Interviewer: What is the target?

Designer: It is a DUF424 domain-containing protein, possibly just one domain of it. The site is largely aromatic and aliphatic side chains on strands, with some polar ones among them and charged residues on a nearby loop and helix.

Interviewer: The target sequence is: MQFACKIYKGEEILLAVCDKDLLGKKLKYNNFIFEIKESFYFDKFVDENEIKSLLKEATIINLVGNNIAKLAEKLKYIQKKDIIIIEGIAHVQIYKI

The binder is an antibody Fv, numbered sequentially along each chain, and it starts as: VH: QVQLVQSGAEVKKPGASVKVSCKASGYTFTPPEISWVRQAPGQGLEWMGVIFFDGFTKYAQKLQGRVTMTTDTSTSTAYMELRSLRSDDTAVYYCARIRYPGLDVWGQGTTVTVSS VL: DIQMTQSPSSLSASVGDRVTITCRASEDISSRLSWYQQKPGKAPKLLIYAAEELHTGVPSRFSGSGSGTDFTLTISSLQPEDFATYYCQQSYNTWTFGQGTKLEIK

Modelled complex:
Amino acid sequence: MQFACKIYKGEEILLAVCDKDLLGKKLKYNNFIFEIKESFYFDKFVDENEIKSLLKEATIINLVGNNIAKLAEKLKYIQKKDIIIIEGIAHVQIYKI
Amino acid sequence: QVQLVQSGAEVKKPGASVKVSCKASGYTFTPPEISWVRQAPGQGLEWMGVIFFDGFTKYAQKLQGRVTMTTDTSTSTAYMELRSLRSDDTAVYYCARIRYPGLDVWGQGTTVTVSS
Amino acid sequence: DIQMTQSPSSLSASVGDRVTITCRASEDISSRLSWYQQKPGKAPKLLIYAAEELHTGVPSRFSGSGSGTDFTLTISSLQPEDFATYYCQQSYNTWTFGQGTKLEIK
């Protein structure tokens, strides 16, 4: 399974990941339209093995999609309560401790 | 050194709007996640909302419908707009950066006075 | 929104005293709690994050404890510069603050 991701390096390491099929989609949340922008989420496509390595390195994790959220929960980076559901799609942002 | 520098004090009439800016500096490249917090004179801190790196926003229930938070990633600036101002919106408005589920860097504050 | 209730609302203590301030959440927030110090006319400063983690540069006399709904900030030996108002904040959902605890030095 492949994911879109982009890495932002500064004083923190932000990993932005979304399920591949969600790039460019727009979701309605309350009175707000949330767009899953390529400019934020996409630099390259990666598989699960590479995601495991990237999740270990990141200090901030931003995830959109039910597949990436399930993987991150399985790997114990997030808990179910960290997830916000927007039109049936998981959205998570977490600061690792 | 990371800093948040806010726009200057504002005086407004009831019914007007105010838009406060918060410019992040000291990064080479990172869009900041910003929470907005206000404090009425002699009162405690009141969380207003947050804007995440991806543009997703979450607002305090009390302010839903009156507040809009945005960012401009090209200028590393966050904005908070509060509409339909009332006298009880008089407060110091802070922006703050999110880190380790805490607010680790705070702007200097922007005083907004709403009076007739 | 999750309600955060601090106790006490104010207290007076002497230099050298051990001070304890508590914070109770209206629902389980795990360890997603921060403590802030605010002096008059100044922006708040982060003291503790993730319930127990000391922020960089904060004196070791400050400590935090708790998880779930009940949390405590402790100052082990009060100093004159610790006169301030202290706030807890949950970051589980809608990031609400407690009402504050004003600490006065006798």
């Amino acid at each position: 399974m492949q994911f879109a991701c982009k890495i932002y390096k500064g004083e923190e390491i932000l990993l932005a990941v979304c399920d591949k099929d969600l790039l460019g989609k727009k979701l309605k949340y309350n009175n707000f339209i949330f767009e899953i922008k390529e400019s934020f989420y996409f630099d390259k496509f990666v598989d699960e093995n590479e995601i495991k390595s990237l999740l270990k390195e990141a200090t901030i994790i931003n995830l959109v999609g039910n597949n990436i959220a399930k993987l991150a929960e399985k790997l114990k980076y997030i808990q179910k309560k960290d997830i916000i559901i927007i039109e049936g799609i998981a959205h998570v942002q977490i600061y690792k401790i | 050194q990371v800093q948040l520098v806010q726009s200057g004090a504002e005086v407004k009439k009831p019914g007007a709007s105010v838009k406060v800016s918060c410019k992040a500096s000291g990064y080479t490249f990172t869009p900041p996640e910003i929470s907005w917090v206000r404090q009425a004179p002699g009162q405690g801190l009141e969380w207003m909302g947050v804007i995440f790196f991806d543009g997703f926003t979450k607002y305090a229930q009390k302010l839903q419908g009156r507040v809009t938070m945005t960012t401009d990633t090209s200028t590393s600036t966050a904005y908070m707009e509060l509409r339909s101002l009332r006298s009880d919106d008089t407060a110091v408005y802070y922006c703050a950066r999110i880190r380790y589920p805490g607010l680790d860097v705070w702007g200097q504050g922007t005083t907004v006075t709403v009076s007739s | 929104d999750i309600q955060m209730t601090q106790s006490p609302s104010s207290l007076s203590a002497s230099v050298g005293d051990r001070v304890t301030i508590t914070c109770r959440a209206s629902e389980d927030i795990s360890s997603r709690l921060s403590w802030y110090q605010q002096k008059p006319g100044k922006a708040p400063k982060l003291l503790i994050y993730a319930a127990e983690e000391l922020h960089t540069g904060v004196p070791s006399r400050f400590s935090g404890s708790g998880s779930g709904t009940d949390f405590t900030l402790t100052i082990s030996s009060l100093q004159p510069e610790d006169f301030a108002t202290y706030y807890c904040q949950q970051s589980y959902n809608t990031w609400t603050f407690g009402q504050g605890t004003k600490l006065e030095i006798k």

How should I read the results?

Designer: Every structure and binding effect here is inferred by computation, and none is measured. Each candidate is built on the best design so far and compared with it.

Interviewer: The first candidate is VH E33T/D54S with VL R32N. What do the original residues touch?

Designer: VH E33 hydrogen-bonds to target Q93 and Y95. VH D54 lies against target F34 and F40 and hydrogen-bonds to Y41, N62 and H91. VL R32 forms a salt bridge with target D82. The candidate ranks far lower, with no reliable placement on the target. Shorter, neutral side chains probably cannot keep those polar links, though no single edit can be blamed.

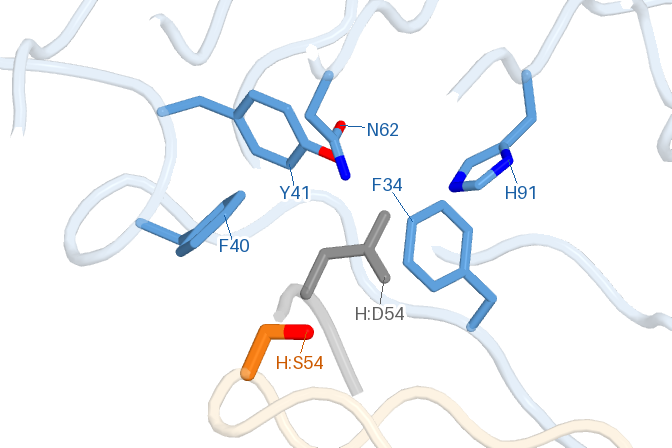
VH D54S is laid onto the earlier pose near target Y41, N62 and H91, with the old side chain gray, the new one orange and target residues blue. Throughout, dashed lines are the polar contacts of just the one model drawn; the text counts only contacts that most of the models share.

Interviewer: What about VH D54E/P101F?

Designer: D54 holds those hydrogen bonds, while P101 only grazes target Y95. The pair is predicted to impair binding severely, and the complex becomes uncertain. Glutamate keeps the charge but may overshoot its partners, or phenylalanine may crowd CDR-H3.

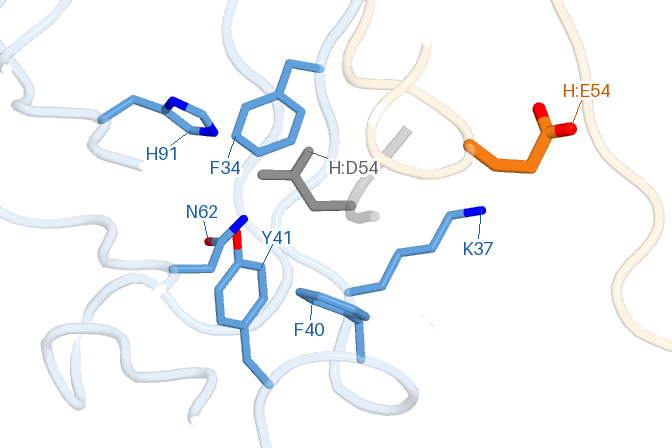
VH D54E is laid onto the earlier pose among target F34, F40, Y41, N62 and H91.

Interviewer: And VH F56Y/P101L?

Designer: F56 nestles among target Y29, F34, I84, I86 and H91, and P101 again skims Y95. This is expected to be a much weaker binder, with no dependable binding mode. A hydroxyl could be costly in that greasy patch, but the leucine may also contribute.

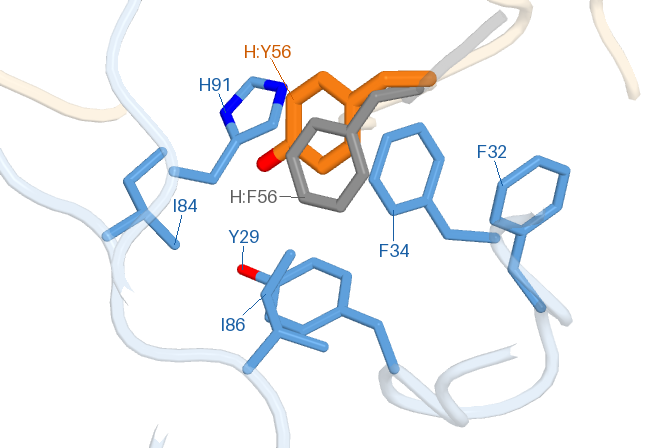
VH F56Y is laid onto the earlier pose beside target Y29, F34, I84, I86 and H91.

Interviewer: Suppose VH E33D/F56Y comes with VL S30N.

Designer: VH E33 bonds to target Q93 and Y95, VH F56 fills the hydrophobic patch, and VL S30 has no lasting contact. Together the edits are expected to hurt badly, leaving the placement unresolved. Both candidates containing VH Y56 fare poorly, which casts suspicion on it without isolating it. The shorter aspartate might also fall short of its partners.

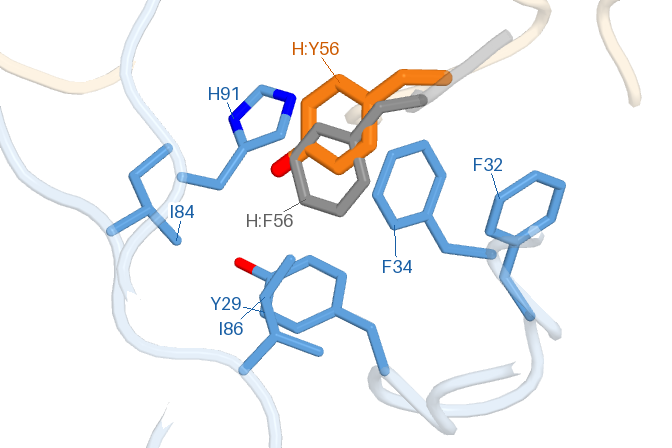
VH F56Y is overlaid on the earlier pose with target Y29, F32, F34, I84, I86 and H91.

Interviewer: What does VL A50W do?

Designer: A50, in CDR-L2, rests against target I97. The edit is predicted to be very harmful, and no trustworthy complex emerges. Where a methyl group already reaches the target, an indole ring probably has too little room.

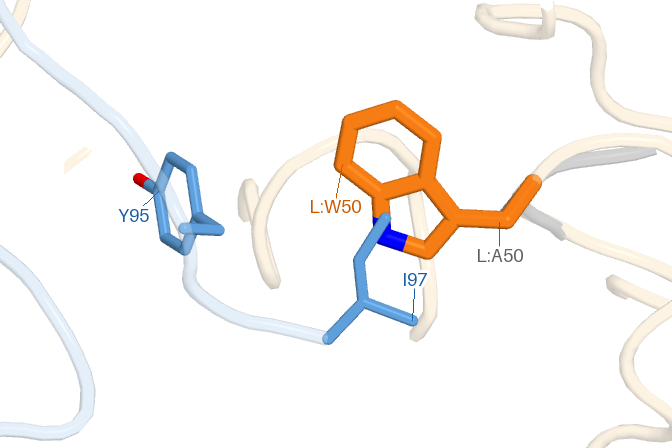
VL A50W is laid onto the earlier pose near target Y95 and I97.

Interviewer: How about VH Y100Q with VL S30W?

Designer: VH Y100 brushes target E12, Y95 and K96, and VL S30 makes no regular contact. This candidate ranks much lower and has no settled position. Such light contacts don't explain the drop; losing the tyrosine or adding the tryptophan might disturb a loop.

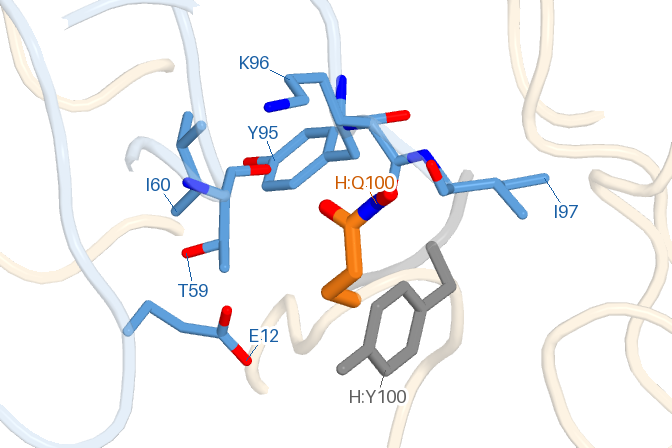
VH Y100Q is shown with target E12, Y95, K96 and I97.

Interviewer: And VH G55D by itself?

Designer: G55 sits between D54 and F56 in CDR-H2, with no stable target contact of its own. Replacing it is predicted to impair binding greatly, and the docking becomes unreliable. Glycine allows backbone angles that other residues resist, so it may shape the turn that positions its neighbors.

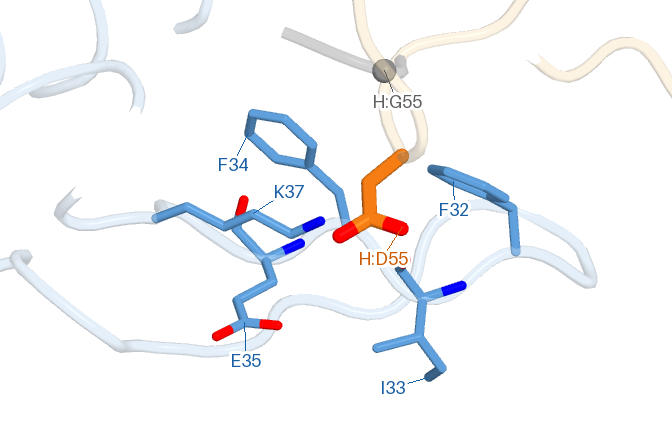
VH G55D is laid onto the earlier pose near target F32, F34, E35 and K37.

Interviewer: Take VH F53M/F56L/T57P, all in that loop.

Designer: F53 lies against target L14, F40 and I60, F56 occupies the patch around target F34, and T57 lightly meets target Y29 and F32. The combination is predicted to improve binding and becomes the best design so far.

M53 keeps target L14 and F40 and trades I60 for Q93. L56 trades target I84 for F32, which P57 also contacts. Elsewhere, VH F52 gains target H91, VH P101 settles against target Y95, and VL E27 pairs with target K81. Adaptable nonpolar side chains on a stiffer loop may fit more snugly, but the credit belongs to the set.

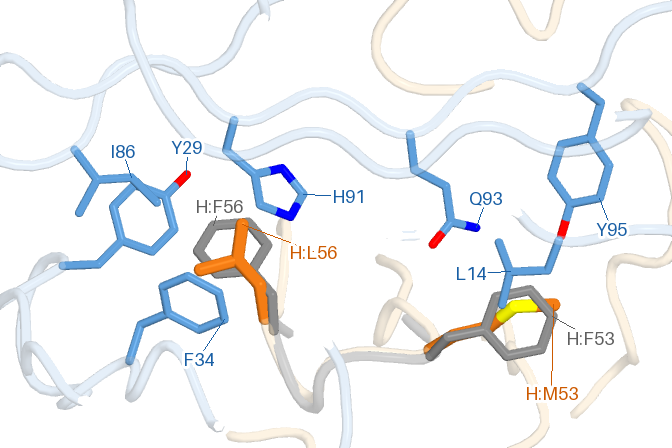
VH F56L and F53M are shown with target L14, Y29, F34, I86, H91 and Q93.

Interviewer: From there, what about VH D54F/P57M/R99K?

Designer: D54 still bonds to target Y41, N62 and H91, P57 leans on target F32, and R99 forms a salt bridge with target E11. A far weaker binder is expected, with no credible pose. Phenylalanine cannot supply the aspartate's hydrogen bonds, a plausible cause, although the other edits may matter too.

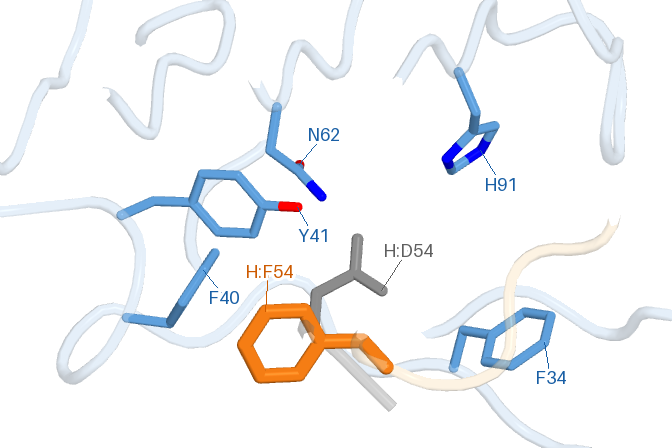
VH D54F is shown among target F34, F40, Y41, N62 and H91.

Interviewer: What happens with VL D28G?

Designer: D28, in CDR-L1, makes only glancing contact with target K81. The edit is expected to hurt. Glycine has no consistent contact, and VH F52 loses target H91. Removing an acid near the lysine may weaken their attraction, or glycine may loosen the loop.

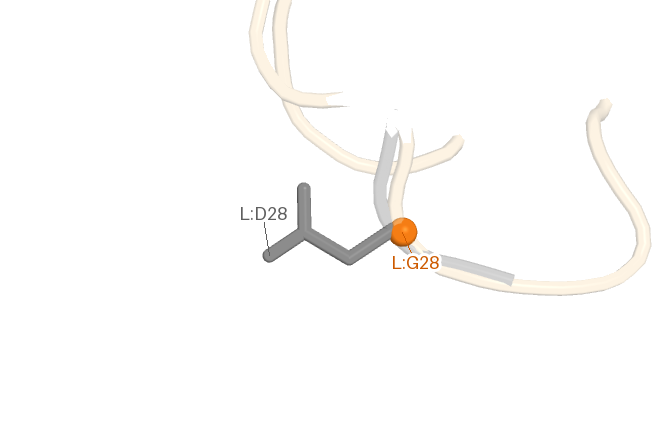
VL D28G is shown with the old binder laid onto the new pose and no target residue close enough to draw.

Interviewer: And VH P101N alone?

Designer: P101 now rests against target Y95. The swap is predicted to be harmless, ranking about the same, and is not kept. Asparagine preserves the contact and adds a hydrogen bond to that tyrosine's backbone, perhaps just offsetting the loss of proline's rigidity.

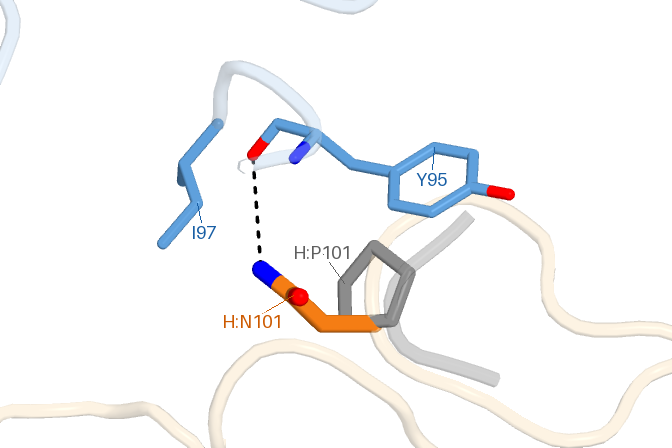
VH P101N is shown beside target Y95 and I97.

Interviewer: What about VH R99F?

Designer: R99 reaches from CDR-H3 to pair with target E11. This candidate ranks far lower, and its placement is uncertain. An uncharged ring cannot form a salt bridge and probably suits the acidic loop poorly.

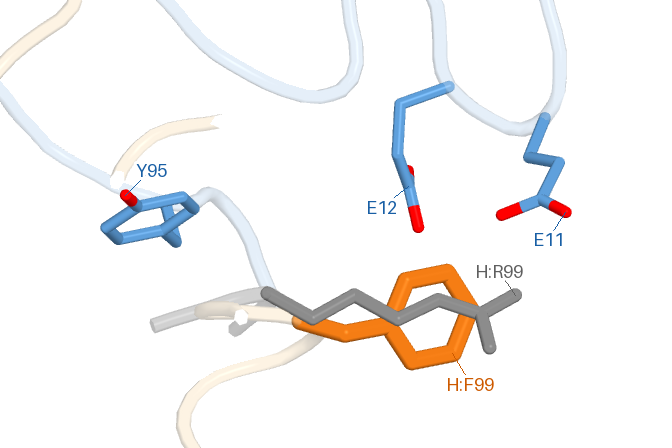
VH R99F is shown near target E11, E12 and Y95.

Interviewer: Next door, how does VH I98V fare?

Designer: I98 touches target Y95 with its side chain and hydrogen-bonds to it through the backbone. The edit is expected to help and is carried forward. Valine keeps both interactions, while VH R97 loses its salt bridge to target E11, so the contacts don't explain the gain.

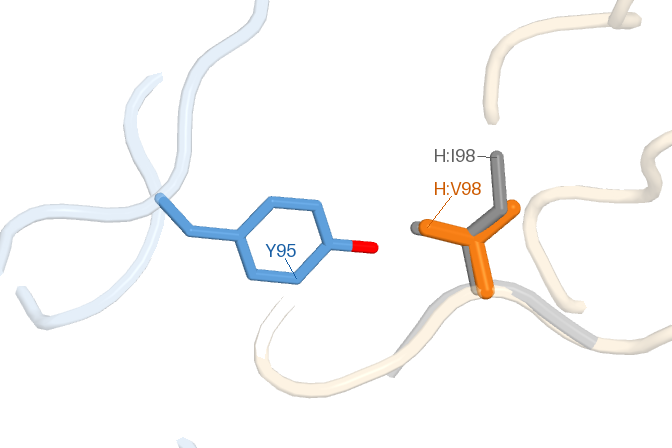
VH I98V is shown against target Y95.

Interviewer: And VL Y92D?

Designer: Y92, in CDR-L3, lies along target K81. The candidate ranks higher and becomes the best design so far. Aspartate keeps the contact and adds a salt bridge, and VH R97 pairs with target E11 again. An opposite charge likely suits the lysine better than a ring does.

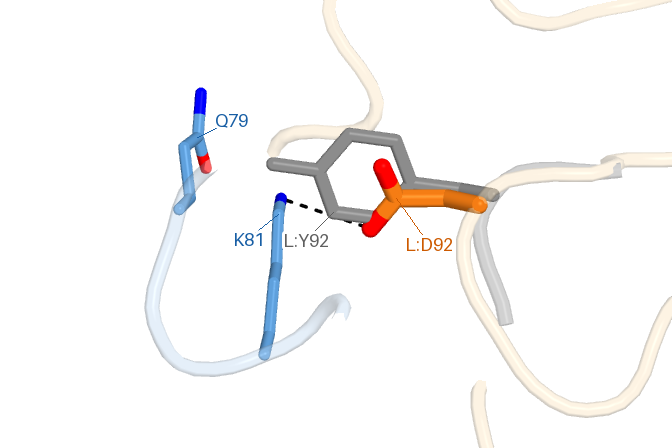
VL Y92D is shown with target Q79 and K81.

Interviewer: What about VH P101N with VL S30D?

Designer: VH P101 sits against target Y95, and VL S30 has no persistent partner. The pair is predicted to be helpful, and both edits stay. VL D30 forms a salt bridge with target K81, VH N101 only skims target Y95 and I97, and VH Y100 gains a hydrogen bond to target E12. Since P101N alone made little difference earlier, the new acid is the likelier contributor, though it is never tested separately.

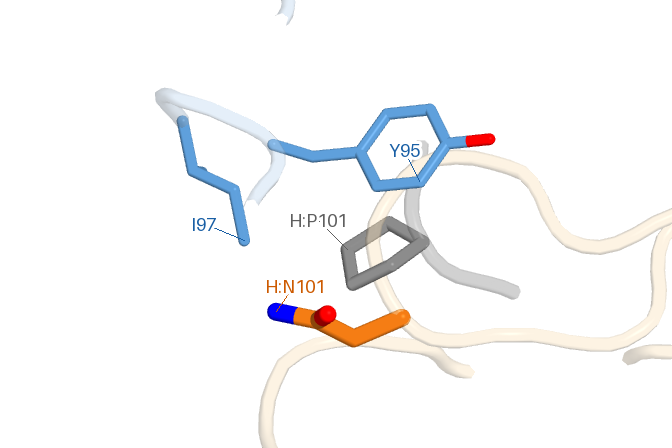
VH P101N is shown near target Y95 and I97.

Interviewer: Which design is best overall?

Designer: The one carrying VH F53M/F56L/T57P/I98V/P101N and VL S30D/Y92D. It ranks far higher than the start, and its interface is predicted with confidence. Its sequence is: VH: QVQLVQSGAEVKKPGASVKVSCKASGYTFTPPEISWVRQAPGQGLEWMGVIFMDGLPKYAQKLQGRVTMTTDTSTSTAYMELRSLRSDDTAVYYCARVRYNGLDVWGQGTTVTVSS VL: DIQMTQSPSSLSASVGDRVTITCRASEDIDSRLSWYQQKPGKAPKLLIYAAEELHTGVPSRFSGSGSGTDFTLTISSLQPEDFATYYCQQSDNTWTFGQGTKLEIK

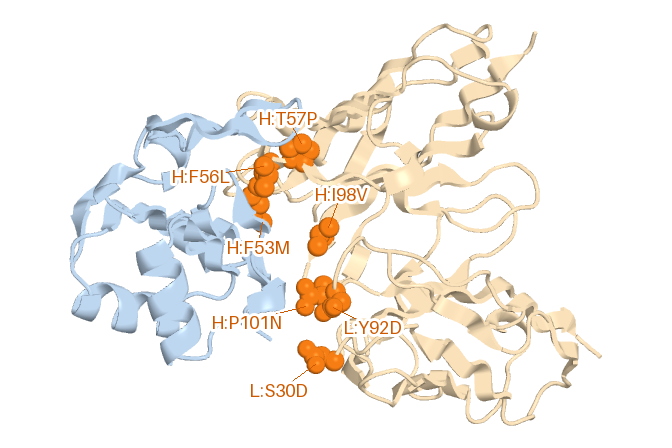
The whole final complex has the target in pale blue, the binder in pale orange and side chains that differ from the start as orange spheres.

Interviewer: So what does this target want from a binder?

Designer: The predictions favor a CDR-H2 with aspartate at VH 54, bonding to target Y41, N62 and H91, and glycine at VH 55. Around them, nonpolar VH F52, M53, L56 and P57 cover the hydrophobic face. VH E33 supplies a hydrogen bond to target Q93, and a compact valine at VH 98 suits the spot beside target Y95.

They also favor matched charges: VH R97 and R99 toward target E11 and E12, VL R32 toward target D82, and aspartates at VL 28, 30 and 92 around target K81.

They argue against bulk at VL 50, aspartate at VH 55, phenylalanine at VH 99 and glycine at VL 28. Replacing VH E33 or D54, or putting tyrosine at VH 56, also looks risky, though that evidence comes only from combined edits.